Our starting design is a nanobody that sits against the strands and loops of an S1 motif domain-containing protein from Planctomycetota. The structures and effects on binding described here all come from computation, not from experiments.

Here is the target: MIKGIQEQTGTTIEVEEDGTIYISCLGGDGHLRAREIIESITQPPEVGRIYEQAKVVSVKDFGVFVEIVPGVEGLCHISELSEGYVKNVEDVCKMGDLISVKLILIDDQGRLKLSRKAALIETKKKQKPEEK

And here is the starting binder: QVQLQESGGGLVQAGGSLRLSCAASGIIGIILYEAWYRQTPGKQRERIAIIIDEEHTDYVDSVKGRFTISRDDAKNTMYLQMNSLIPEDTAVYYCNLDMRRRGQRQDFWGRGTQVTVSS

Folding the sequences together gives this model.
Amino acid sequence: MIKGIQEQTGTTIEVEEDGTIYISCLGGDGHLRAREIIESITQPPEVGRIYEQAKVVSVKDFGVFVEIVPGVEGLCHISELSEGYVKNVEDVCKMGDLISVKLILIDDQGRLKLSRKAALIETKKKQKPEEK
Amino acid sequence: QVQLQESGGGLVQAGGSLRLSCAASGIIGIILYEAWYRQTPGKQRERIAIIIDEEHTDYVDSVKGRFTISRDDAKNTMYLQMNSLIPEDTAVYYCNLDMRRRGQRQDFWGRGTQVTVSS
């Protein structure tokens, strides 16, 4: 994992025994990209959080697997893809798409259950005018 | 290393029942889903049942109401209860398991078990 981040960002990553992480590069801003990736990995998934710009990494007929942070993925079941009826997953999501999903549950087996529908509903609520 | 072992196949008369088992060993990750596939000679392997969690199972139309997929988490074993078998169910049955470990997805297959339904 660290080796891959170093290659993708052009950085050197050193981890000390106390967990301190040092990121360096000879030029450019690759260290900022590497730091963002590392921070996303070291923060635990939070039930109820909406993850924006989450990447679709697998498309199945029953839903999509979505990477919410590097190395952490969950399933957005076809029933959770949209507010309306979804006949085919490919009509809504394609491999590599960036979508907003809400983490709705982590089950007893550690599986993350995601909802695009819940994320869309919450976004609409934030955009509605308040009623007095 | 993850290994999948199917059992419970064999010869059965039409109308009969079989229960297939798929025992998994070496699981060191999070199981994302499990499925049963079958294949007849000259055809592509077909997914006939899938279990994602206790609330999400699905079947192809040709087996709905006759086959039931289930899982015993304590034994790391998946089952396929096959009732009201017909000759068209004759095939090699494979179990399939998709797992995530250290941020990578891995797909595992059993070696298959033959089911033969005689008229």

Numbering runs sequentially along each chain, without an antibody scheme. The binder's Leu32 and Tyr33, in CDR1, and Ile50 and Ile52, in CDR2, gather around the target's Phe62 and Phe65. Around them, binder Arg47, Asp53 and Arg105 form salt bridges with target Asp61, Lys113 and Glu73, respectively.

We begin with Ile52 to Tyr and Gly103 to Asn. Ile52 rests on target Phe62 and Leu75, while Gly103, in CDR3, has no steady partner. The predicted interface is far worse than that of the start, which remains the running best. No reliable pose emerges. Tyrosine may be too bulky here, though either edit could be responsible.

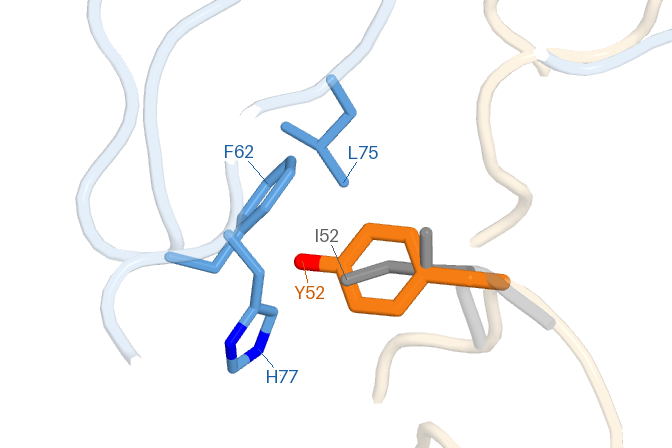
Ile52 to Tyr on the earlier pose, with the old side chain gray, the new one orange, and target Phe62, Leu75 and His77 blue. Only one of the repeated predictions is pictured each time, with dashes for its possible hydrogen bonds; the text follows the consensus of the predictions, so the two can differ.

Next is His56 to Gln, in CDR2, where the histidine lies against target His77. According to the model, this probably impairs recognition. Glutamine still touches His77, but binder Asp53 stops packing against target Lys113, so the ring may help position this loop.

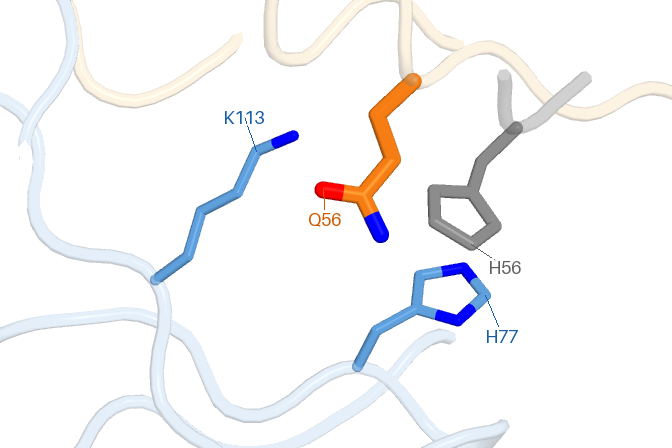
His56 to Gln, with target His77 and Lys113.

Now take Tyr33 to Trp with Arg100 to Gly. Tyr33 touches target Lys60, Phe62 and Phe65; Arg100, in CDR3, meets target Glu73 and hydrogen-bonds to the Gly71 backbone. Predicted affinity stays about the same, and neither edit is kept. Tryptophan holds both phenylalanines but loses Lys60, and glycine makes no steady contact. Either the lost contacts matter little or the larger ring compensates.

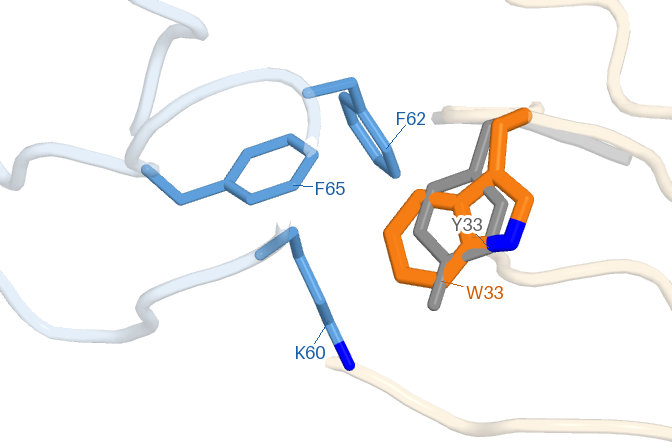
Tyr33 to Trp, with target Lys60, Phe62 and Phe65.

The next variant pairs Leu32 to Asn, on target Phe65, with Arg100 to Phe, at target Gly71 and Glu73. Modelled binding improves, and this becomes the running best. Asn32 stays on Phe65, while Phe100 lies against Gly71 and Glu73. A flat ring may suit the exposed backbone at a glycine, but we cannot separate the two edits.

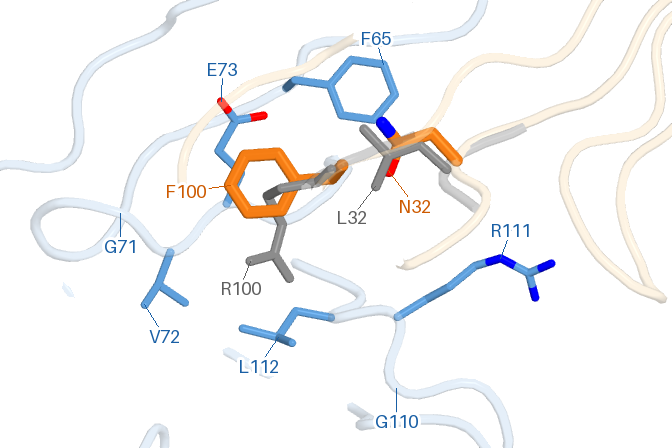
Arg100 to Phe and Leu32 to Asn, with target residues including Phe65, Gly71 and Glu73.

From there we try Ile30 to Tyr and Ile52 to Phe. Ile30, in CDR1, touches target Gly110 and Arg111, and Ile52 touches Phe62. The pair is predicted to destabilize the complex greatly. There is no trustworthy pose to read, though an aromatic ring at 52 could again be crowding the site.

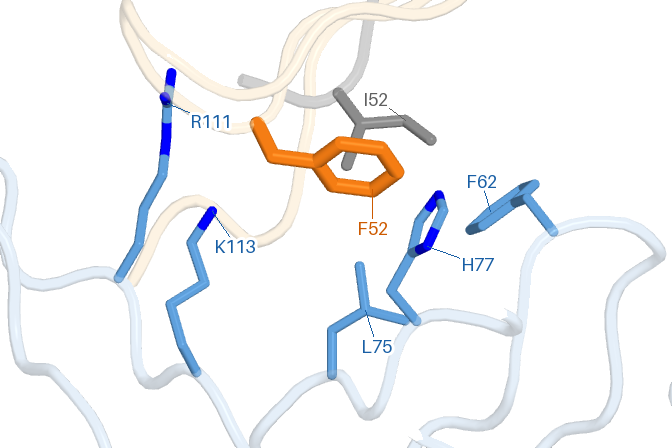
Ile52 to Phe, with target residues including Phe62, Leu75 and His77.

Consider Asn32 to Arg with Ile52 to Leu, replacing residues on target Phe65 and Phe62, respectively. The binder is expected to bind more tightly, and both edits carry forward. Arg32 keeps Phe65 and adds a hydrogen bond to target Ser58 and a salt bridge to Glu73. Leu52 keeps Phe62 and gains a backbone hydrogen bond with target Arg111, as binder Ile31 loses its own. Arginine's long, charged reach plausibly helps, although leucine may contribute.

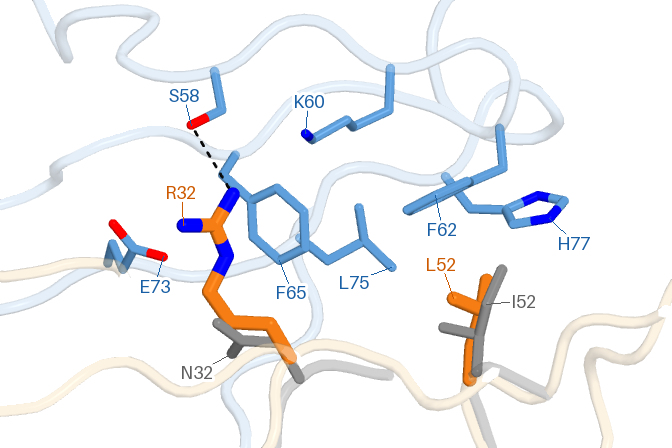
Ile52 to Leu and Asn32 to Arg, with target residues including Ser58, Phe62, Phe65 and Glu73.

Now comes Arg32 to Asn, at target Ser58, Phe65 and Glu73, with Gln106 to Glu, at a CDR3 position with no steady contact. The computed interface is far worse than that of the running best. Asn32 retains only Phe65, and Glu106 finds no partner. Losing arginine's polar bonds is the likely cause, though the added negative charge could also hurt.

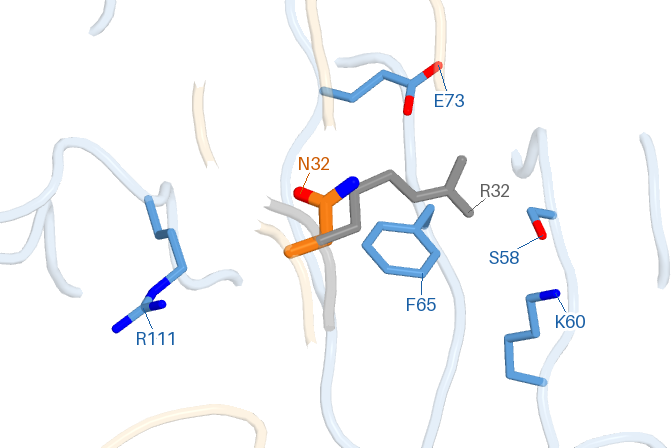
Arg32 to Asn, with target residues including Ser58, Phe65 and Glu73.

Asp98 to Asn alters another CDR3 residue with no steady target contact. By the model's account, it probably enhances recognition, and it joins the running best. Asn98 makes no steady contact either, although binder Arg32 is no longer close to the like charge of target Lys60. Direct contacts don't explain the gain; a change in loop shape or overall charge might.

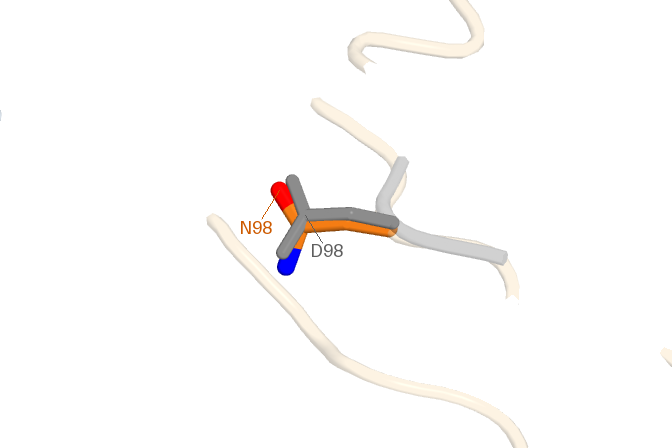
Asp98 to Asn, with no target residue near enough to draw.

We turn to Ile31 to Thr and Arg105 to Ile. Ile31, in CDR1, only grazes target Arg111; Arg105, in CDR3, rests on target Val57 and pairs with Glu73. Predicted affinity weakens. Thr31 still grazes Arg111, but Ile105 merely brushes Val57 and Ser58, which points to the missing salt bridge and packing.

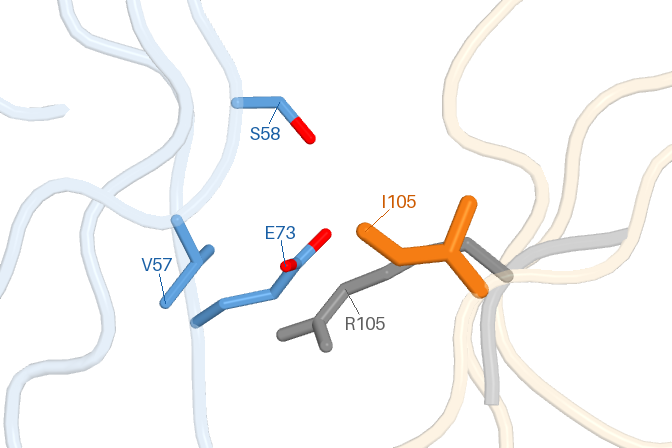
Arg105 to Ile, with target Val57, Ser58 and Glu73.

Another variant combines Phe100 to Arg, at target Gly71 and Glu73, with Arg105 to Val, at Val57 and Glu73. When these are introduced into the running best, modelled binding declines. Arg100 forms its own salt bridge to Glu73 but misses Gly71, and Val105 has no steady contact. Apparently the relocated bridge cannot replace what is lost.

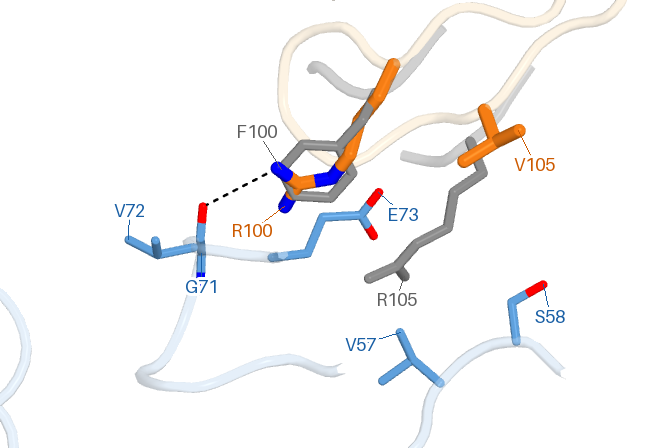
Phe100 to Arg and Arg105 to Val, with target residues including Val57, Gly71 and Glu73.

In CDR1, take Arg32 to Leu with Tyr33 to Gln. Both old residues touch target Phe65; Arg32 also bonds to Ser58 and Glu73, while Tyr33 meets Phe62 and hydrogen-bonds to Lys60. The prediction is a much less stable complex, with no dependable pose. Leucine is accommodated in the starting design, so suspicion falls on losing the tyrosine ring, on top of arginine's bonds.

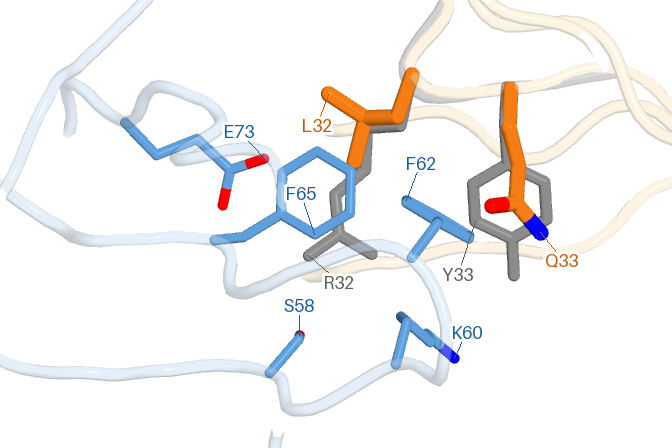
Arg32 to Leu and Tyr33 to Gln on the earlier pose, with target Ser58, Lys60, Phe62, Phe65 and Glu73.

Next are Leu52 to Met and Phe100 to Ser. The leucine contacts target Phe62 and Arg111, and the phenylalanine Gly71 and Glu73. This variant is expected to bind about as tightly, so the running best stands. Met52 touches Phe62 and Leu75, Ser100 just skims Glu73, and the binder's Asp73 now meets target Gln109. The new packing may offset the lost ring.

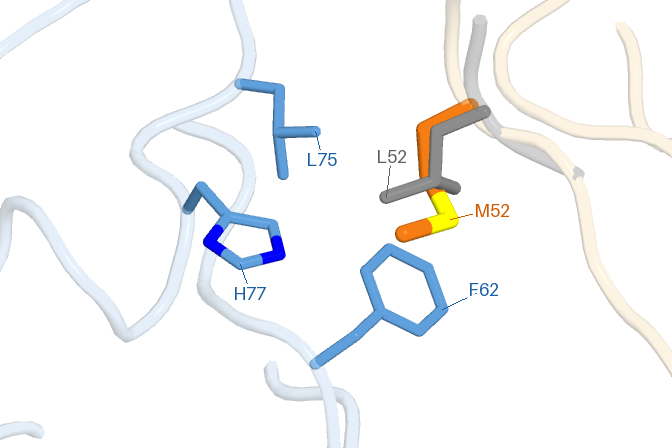
Leu52 to Met, with target Phe62, Leu75 and His77.

Then we have Asp53 to Tyr, at the CDR2 salt bridge to target Lys113, and Phe100 to Trp, at target Gly71 and Glu73. The predicted interface is far worse, and the binder cannot be placed with confidence. The lost charge pair, the added bulk, or both could be responsible.

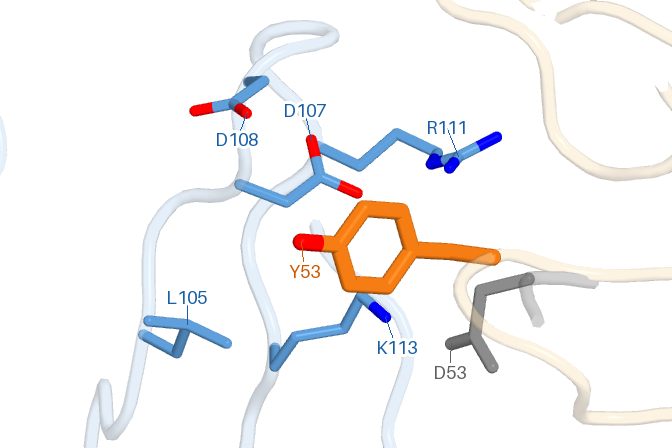
Asp53 to Tyr on the earlier pose, with target residues including Arg111 and Lys113.

Phe100 to Ile changes only the residue lying on target Gly71 and Glu73. The model suggests that recognition suffers. Isoleucine keeps Glu73 but loses Gly71, so a branched chain may fit less well than a ring. Serine and glycine lose that contact too without a net cost, but each comes with a second edit.

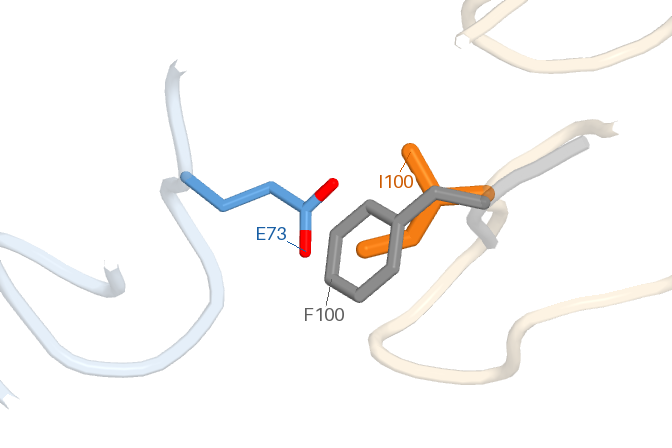
Phe100 to Ile beside target Glu73, with the old binder laid onto the new pose.

Leu52 to Asn replaces the residue that rests on target Phe62 and shares a backbone hydrogen bond with target Arg111. Predicted affinity falls sharply, and no reliable pose is found. Asparagine is close to leucine in size but polar, which suggests that this spot needs a hydrophobic side chain.

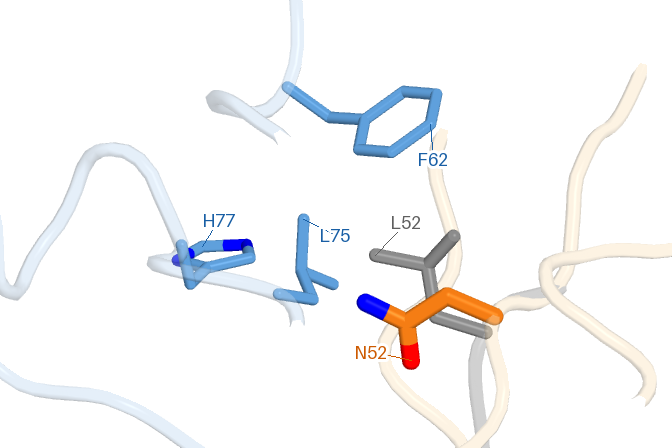
Leu52 to Asn on the earlier pose, with target Phe62, Leu75 and His77.

Now consider Ile30 to Met and Ile50 to Val, whose isoleucines touch target Arg111 and Phe62, respectively. Computed binding declines. Both contacts persist, Met30 adds target Gly110, and binder Leu52 reaches target Leu75, so the contacts leave this result unexplained.

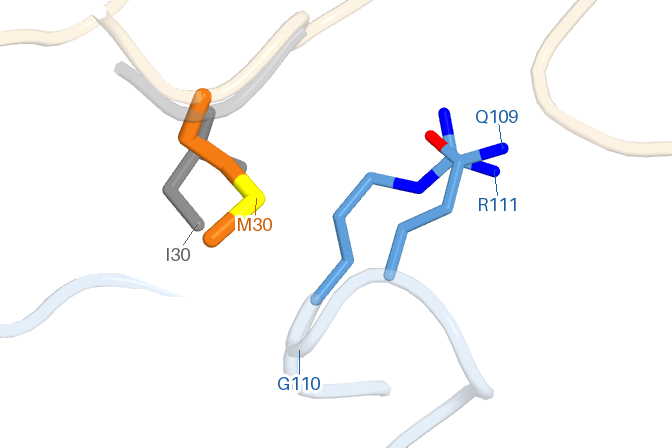
Ile30 to Met, with target Gln109, Gly110 and Arg111.

The best design overall therefore differs from the start by Leu32 to Arg, Ile52 to Leu, Asp98 to Asn and Arg100 to Phe. Its interface is confidently modelled and predicted to be far better than the one we began with.

Here is its sequence: QVQLQESGGGLVQAGGSLRLSCAASGIIGIIRYEAWYRQTPGKQRERIAIILDEEHTDYVDSVKGRFTISRDDAKNTMYLQMNSLIPEDTAVYYCNLNMFRRGQRQDFWGRGTQVTVSS

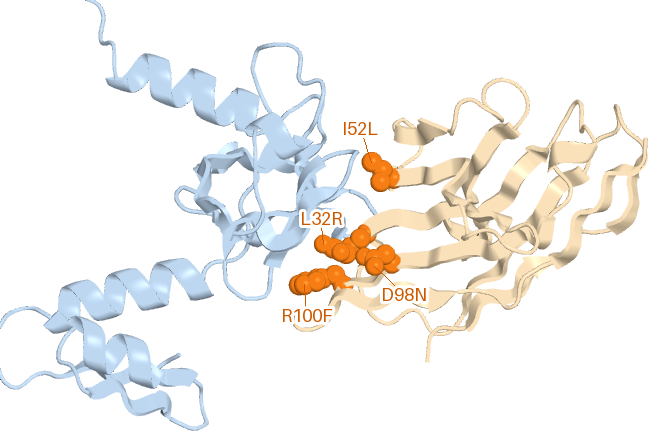
The final complex, with the target pale blue, the binder pale orange, and the side chains that differ from the start as orange spheres.

So what does this target want from a binder? The predictions favor a hydrophobic core over target Phe62 and Phe65, built from an aromatic ring at binder position 33, isoleucine at 50, and leucine or methionine at 52. Around it, they favor binder Arg32 and Arg105 reaching target Glu73, Phe100 lying against target Gly71, and asparagine over aspartate at 98. The best design also keeps its His56 on target His77, and the salt bridges from its Arg47 and Asp53 to target Asp61 and Lys113. The clearest thing to avoid is polar asparagine at 52. With less certainty, since the edits come in pairs, the predictions also argue against aromatic rings at 52, losing the ring at 33, and giving up the charges at 32, 53 and 105.